Student: The target is a GGDEF domain-containing protein from Cypionkella sp., possibly just one domain of it, and the binder is a nanobody.

Target: MFDVDRFKRVNDVYGHPAGDSVLRTLAQRGLGVLRESDLLGRIGGEEFAVLLPATNAIGAAELAERLRVAFADTPVIVNTSPLQVTASFGICGLNGELTGVDDWMAVADKLVYQAKSNGRNQCMSNAALTIIE

Starting nanobody: QVQLQESGGGSVQAGGSLKLSCAASGRSISTLTIGWFRQAPGQDREFVATIFWSGGTLYADSVKGRFTISRDNAKNTGYLQMNSLKPEDTAVYYCAAREFDPRRGRYANTYWGQGTQVTVSS

The two are predicted to dock like this:
Amino acid sequence: MFDVDRFKRVNDVYGHPAGDSVLRTLAQRGLGVLRESDLLGRIGGEEFAVLLPATNAIGAAELAERLRVAFADTPVIVNTSPLQVTASFGICGLNGELTGVDDWMAVADKLVYQAKSNGRNQCMSNAALTIIE
Amino acid sequence: QVQLQESGGGSVQAGGSLKLSCAASGRSISTLTIGWFRQAPGQDREFVATIFWSGGTLYADSVKGRFTISRDNAKNTGYLQMNSLKPEDTAVYYCAAREFDPRRGRYANTYWGQGTQVTVSS
């Protein structure tokens, strides 16, 4: 799960058409980083969910970091002007301690909130990053 | 082939600090993800912290706010700064260097150090 940083400010400064252009651009970049088997969906105004099949929590964290860098390192062009746009990420993997889909979404959302509170433009993962060895 | 050597372990009283180093040889770590793991006697090896190739970091909840992972690619070395140490932090600490395969969504290669003992007394 990820949320576009300071998106209200983008709309306030550059207008809603610019905000929509930012969201489309980030979605297109996201699809360029993700595998064909991965799913990217918009779940709110500036919120997105990513489903990573056959991927453990540590692998999901690596893919989320690749998304974060793809957003942060390339400006979004709005009306010929480059705009620096970042996102904050929450990563929740399967660990057997969660009681359902709603619990997974709630944990991921909390992790996005923590990423924002800790300075934005970063990934947060739950403590269920398991030992792969 | 990457060889990893941990250093900086030792004994410290609770509330103290230690800085672990992970010196790599044989290959540059600039494209690798560096991780720290720990194992207490009779326990499974547990995740502590990871620093990605990009400089992005992740921490276990048990160490957030107390530990800081970093890397110096020019020195081919990773670091773990451990502050506000507790007796439950007592373990052998292992460094890992990992190559991620984005097509498979998993690490293609993982290289481990030999470990360094950290002991925190009450």
């Amino acid at each position: 799960m990820f949320d576009v940083d300071r998106f209200k400010r983008v709309n306030d400064v550059y207008g809603h058409p610019a905000g929509d252009s930012v969201l489309r651009t980030l979605a297109q970049r996201g699809l360029g980083v993700l595998r064909e088997s991965d799913l990217l969906g918009r779940i709110g105004g500036e919120e997105f969910a990513v489903l990573l099949p056959a991927t453990n929590a540590i692998g999901a964290a690596e893919l989320a970091e690749r998304l974060r860098v793809a957003f942060a390192d390339t400006p979004v062009i709005v009306n010929t002007s480059p705009l620096q746009v970042t996102a904050s990420f929450g990563i929740c993997g399967l660990n057997g301690e969660l009681t359902g889909v709603d619990d997974w979404m709630a944990v991921a959302d909390k992790l996005v909130y923590q990423a924002k509170s800790n300075g934005r433009n970063q990934c947060m993962s739950n403590a269920a990053l398991t030992i792969i060895e | 082939q990457v060889q990893l050597q941990e250093s900086g372990g030792g004994s410290v009283q609770a509330g103290g600090s230690l800085k672990l180093s992970c010196a790599a040889s044989g290959r540059s770590i600039s494209t690798l993800t560096i991780g720290w793991f720990r194992q207490a006697p009779g326990q499974d090896r547990e995740f502590v912290a990871t620093i990605f190739w990009s400089g992005g970091t992740l921490y276990a909840d048990s160490v957030k706010g107390r530990f800081t992972i970093s890397r110096d690619n020019a020195k081919n070395t990773g670091y773990l700064q451990m502050n506000s140490l507790k007796p439950e932090d007592t373990a052998v600490y292992y460094c890992a260097a990992r190559e991620f395969d984005p097509r498979r969504g998993r690490y293609a290669n993982t290289y481990w150090g030999q470990g360094t003992q950290v002991t925190v007394s009450s």

Numbering runs sequentially along each chain. Where is the site?

Tutor: It spans the target helix carrying Glu62 and Glu65, a nearby loop, and the C-terminal strand and tail. All structures and binding changes here are computed predictions, not laboratory measurements.

Student: Each design is compared with the best so far, the parent. What does changing the binder's phenylalanine 100 to asparagine, in CDR3, do?

Tutor: It ranks worse. Phe100 rests against the target's Gly59, Glu62 and Leu63, whereas the variant cannot be placed reliably. A small polar amide probably covers this patch poorly.

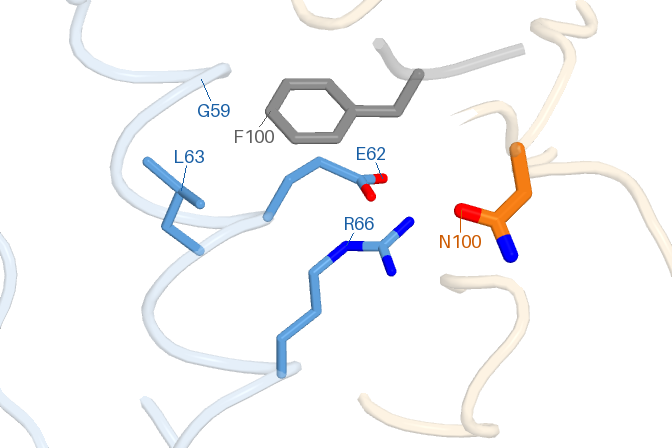
Phenylalanine 100 (old, gray) to asparagine (new, orange), overlaid on the parent's pose beside the target's Gly59, Glu62 and Leu63 (blue). Dashes in these pictures mark polar contacts in a single prediction; only those that persist from model to model count as bonds in the text.

Student: And phenylalanine 100 to isoleucine?

Tutor: It also comes out behind, with an uncertain pose. Isoleucine is hydrophobic, so the ring's flat shape may matter too. Phe100 stays.

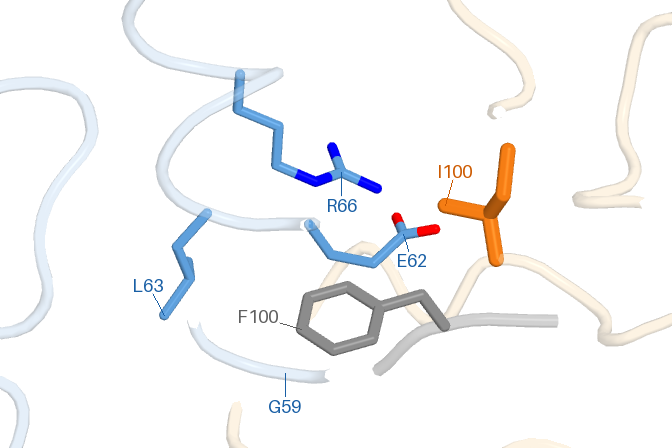
Phenylalanine 100 to isoleucine, overlaid on the parent's pose near target Glu62 and Leu63.

Student: What about arginine 98 to glycine, arginine 104 to serine, glycine 105 to tyrosine and threonine 110 to valine, all in CDR3?

Tutor: This design is a far better predicted binder and becomes the parent. The old residues only grazed the target. Tyr105 now lies against the target's Arg35, Asp38, Thr55 and Leu63, hydrogen bonding to Asp38 and the Arg35 backbone. Val110 meets target Ile132, while Gly98 and Ser104 contact little. Elsewhere, binder Phe37 gains target Thr130 and binder Pro102 loses target Arg66. This comparison cannot credit any single substitution.

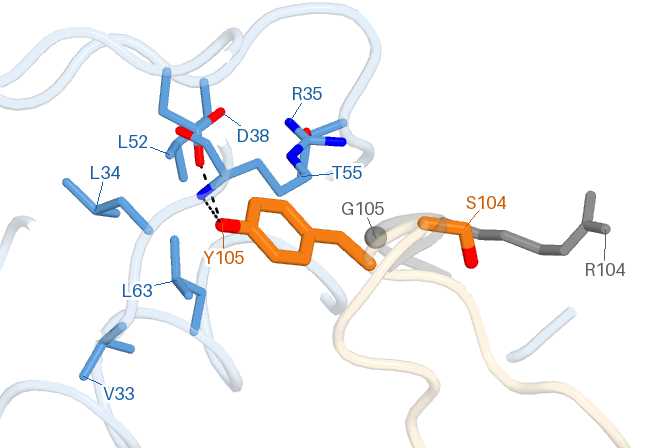
Glycine 105 to tyrosine and arginine 104 to serine, with target Arg35, Asp38, Thr55 and Leu63.

Student: Suppose we change tyrosine 105 to lysine?

Tutor: It ranks far lower. Lysine forms a salt bridge with target Asp38, but loses the backbone hydrogen bond and the Thr55 contact, and sits near the positive Arg35. Repulsion may compound the loss of the ring.

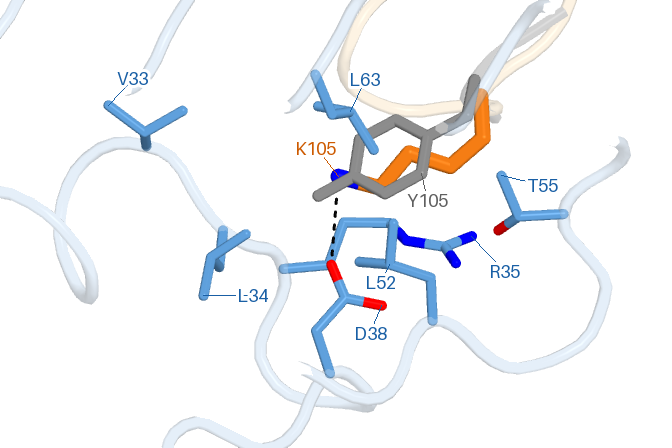
Tyrosine 105 to lysine, with target Arg35, Asp38 and Leu63.

Student: Valine 110 to arginine?

Tutor: The prediction is essentially unchanged, so valine stays. Arginine keeps the contact with target Ile132, reaches Glu133 and hydrogen bonds to both backbones. Bonds at an exposed chain end may gain little over bonds to water.

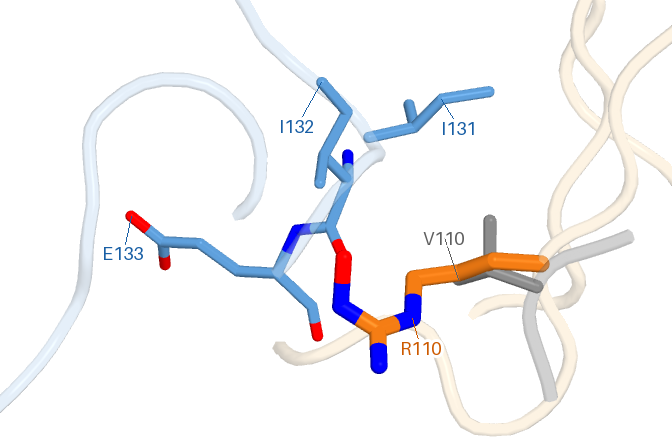
Valine 110 to arginine, with target Ile132 and Glu133.

Student: Alanine 96 to glutamate, at the base of CDR3?

Tutor: That is predicted to improve binding, and it is carried forward. Alanine only brushed target Ile132. Glutamate reaches both Ile131 and Ile132 and hydrogen bonds to the Ile132 backbone, plausibly steadying the tail.

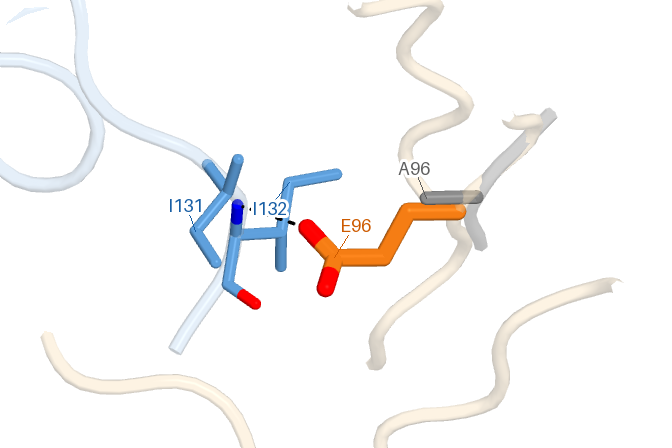
Alanine 96 to glutamate, with target Ile131 and Ile132.

Student: How does phenylalanine 100 to tyrosine fare?

Tutor: It ranks worse. Tyrosine adds a hydrogen bond to the target's Gly59 backbone but loses Leu63, and binder Glu96 lets go of target Ile132. The patch seems to prefer a wholly nonpolar ring.

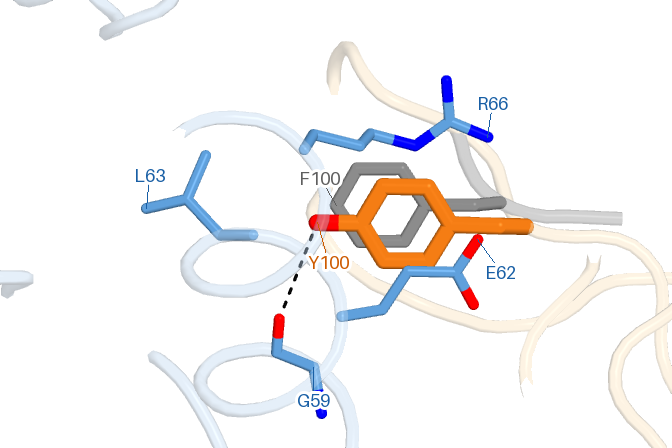
Phenylalanine 100 to tyrosine, with target Gly59, Glu62, Leu63 and Arg66.

Student: Arginine 106 to asparagine, also in CDR3?

Tutor: It is a poorer predicted binder. Arginine skims target Glu133, asparagine skims Asn56, and binder Glu96 loses some contact with target Ile132. Such faint contacts don't clearly explain the drop.

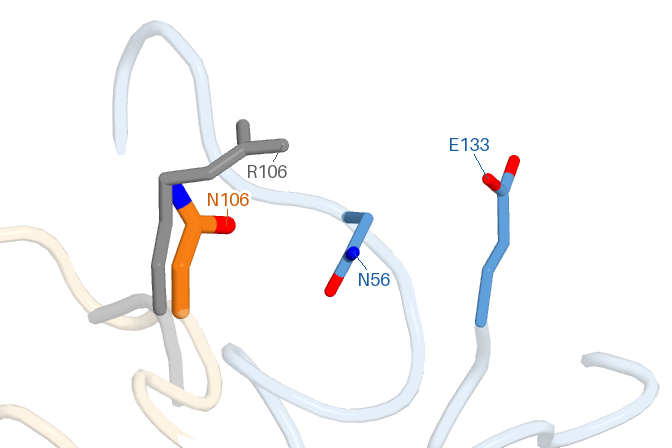
Arginine 106 to asparagine, with target Asn56 and Glu133.

Student: What if tyrosine 105 goes back to glycine?

Tutor: The design comes out behind. The hydrogen bonds to target Arg35 and Asp38 vanish, and binder Tyr107 loses packing against target Glu62, despite contacts gained elsewhere. This isolates Tyr105 as a contributor. The drop is smaller than with lysine, perhaps because glycine brings no charge.

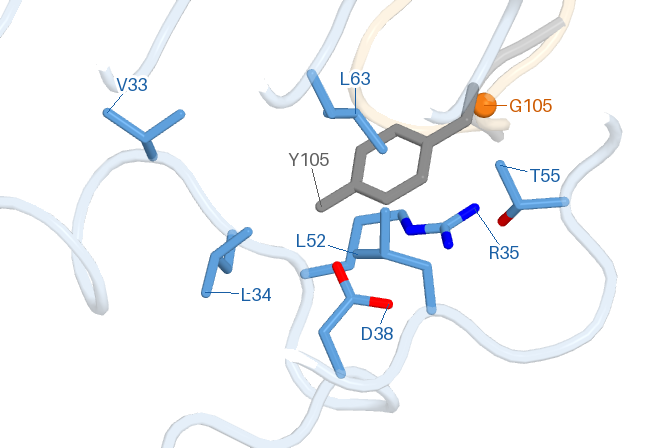
Tyrosine 105 to glycine, with target Arg35, Asp38 and Thr55.

Student: Now phenylalanine 52 to leucine in CDR2, with phenylalanine 100 to isoleucine, tyrosine 107 to aspartate and valine 110 to arginine?

Tutor: Together they are predicted to impair binding severely, leaving no dependable pose. In the parent, all three rings touch target Glu62, and Tyr107 hydrogen bonds to it. Losing them while adding a negative charge is probably costly, though blame cannot be apportioned.

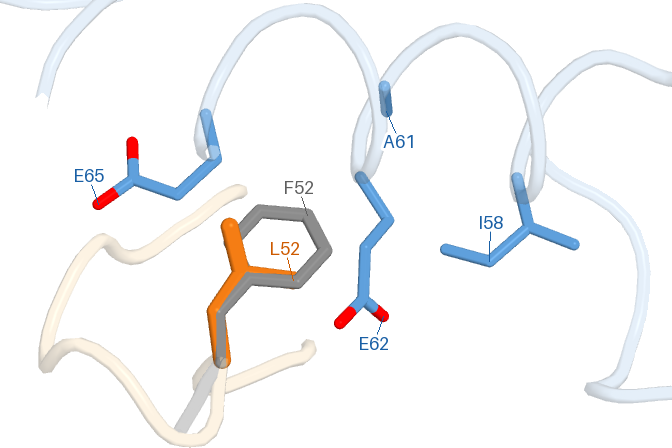
Phenylalanine 52 to leucine, overlaid on the parent's pose near target Ile58, Ala61, Glu62 and Glu65.

Student: Threonine 33 to valine, in CDR1?

Tutor: It ranks far worse. Valine is similar in size and still touches the target's tail, but lacks the hydroxyl that hydrogen bonds to target Glu62. Binder Glu96 and Phe100 also lose contacts. The likely cost is leaving a partly buried carboxylate short of a partner.

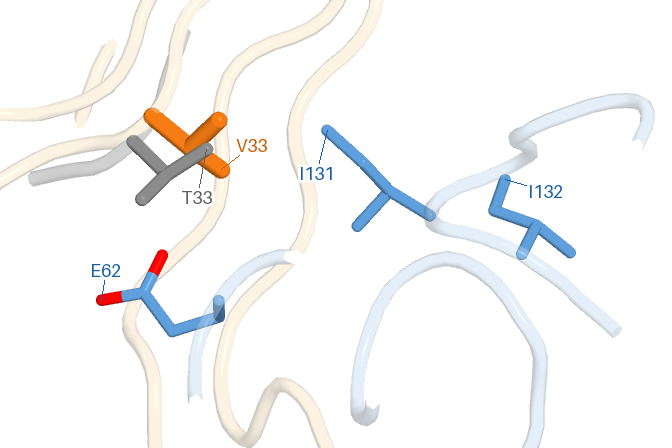
Threonine 33 to valine, with target Glu62, Ile131 and Ile132.

Student: Proline 102 to glutamine, in CDR3?

Tutor: This comes out ahead and becomes the parent. Proline grazes target Arg35, and glutamine grazes Arg35 and Arg66, so the contacts explain little. A less constrained loop is one possibility.

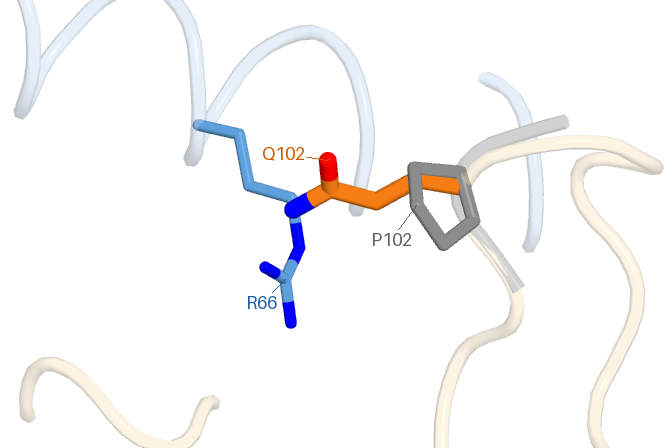
Proline 102 to glutamine, with target Arg66.

Student: Glycine 98 to isoleucine?

Tutor: It ranks much lower and cannot be placed with confidence. Glycine has only a fleeting contact with target Ile131. A branched side chain may crowd the tail or distort CDR3.

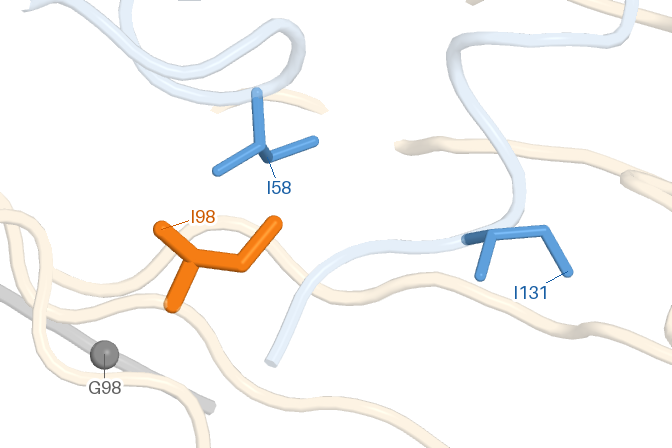
Glycine 98 to isoleucine, with target Ile58 and Ile131.

Student: And returning glutamate 96 to alanine?

Tutor: That falls far behind in the prediction. In this parent, glutamate lies along target Thr130, Ile131 and Ile132, hydrogen bonding to both isoleucine backbones. Alanine hardly reaches Ile131, which supports the idea that glutamate anchors the tail.

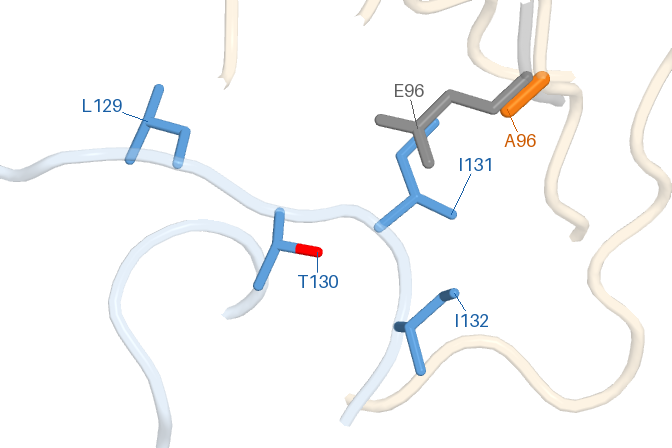
Glutamate 96 to alanine, with target Thr130, Ile131 and Ile132.

Student: What about threonine 33 to glycine, phenylalanine 100 to histidine, tyrosine 107 to lysine and valine 110 to leucine?

Tutor: The result is a much poorer predicted binder, with an unresolved pose. Thr33 and Tyr107 both hydrogen bonded to target Glu62, Phe100 covered the helix, and Val110 touched target Ile131. Lysine could pair with Glu62, but apparently cannot offset the combined changes.

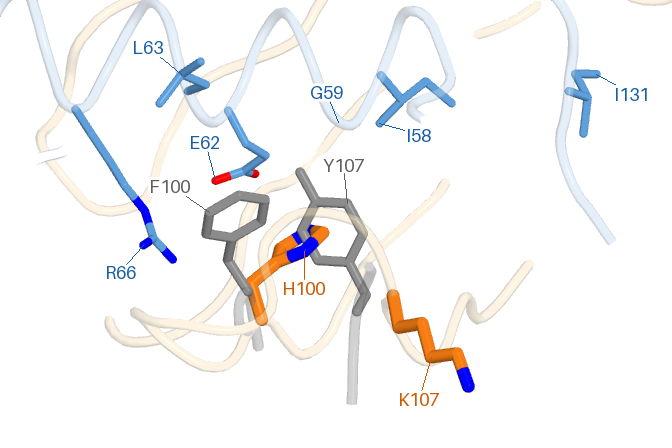
Phenylalanine 100 to histidine and tyrosine 107 to lysine, with target Ile58, Glu62, Leu63 and Ile131.

Student: And tryptophan 53 to lysine and threonine 57 to valine in CDR2, with arginine 103 to lysine and tyrosine 107 to aspartate?

Tutor: This ranks far worse, with no trustworthy pose. Trp53 lay across the target's Glu62, Arg66 and Val69, and Tyr107 across Ile58, Glu62 and Ile131, while the other two were peripheral. Swapping rings for charges near like-charged target residues is the likely cause, though no substitution is isolated.

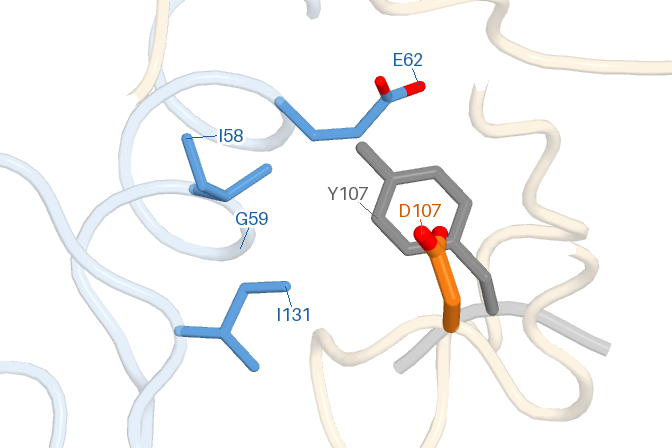
Tyrosine 107 to aspartate, with target Ile58, Gly59, Glu62 and Ile131.

Student: Which design is best overall?

Tutor: The one carrying Glu96, Gly98, Gln102, Ser104, Tyr105 and Val110. It ranks far better than the start, with a confidently predicted interface.

Final nanobody: QVQLQESGGGSVQAGGSLKLSCAASGRSISTLTIGWFRQAPGQDREFVATIFWSGGTLYADSVKGRFTISRDNAKNTGYLQMNSLKPEDTAVYYCEAGEFDQRSYRYANVYWGQGTQVTVSS

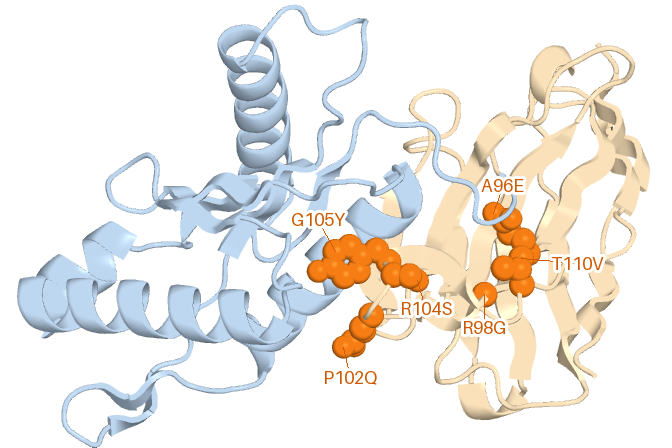
The final complex, with the target pale blue, the binder pale orange and the changed side chains as orange spheres.

Student: What does this target want from a binder?

Tutor: The predictions favor surrounding target Glu62 with aromatic rings and hydrogen bond donors. Binder Thr33 supplies a hydroxyl, and Phe100 outranks every replacement tried. Phe52, Trp53 and Tyr107 also cover that helix, though they were only changed in groups.

On either side, the predictions favor tyrosine at binder position 105, pairing with target Arg35 and Asp38, and glutamate at 96, bonding to the tail's backbone. The binder's framework residues Phe37, Phe47 and Trp112 give that tail a hydrophobic surface. Glutamine is preferred to proline at 102, arginine to asparagine at 106, and 110 accepts valine or arginine.

They disfavor isoleucine in place of Gly98, a positive charge at 105, and losing the hydroxyl at 33 or the rings along the helix.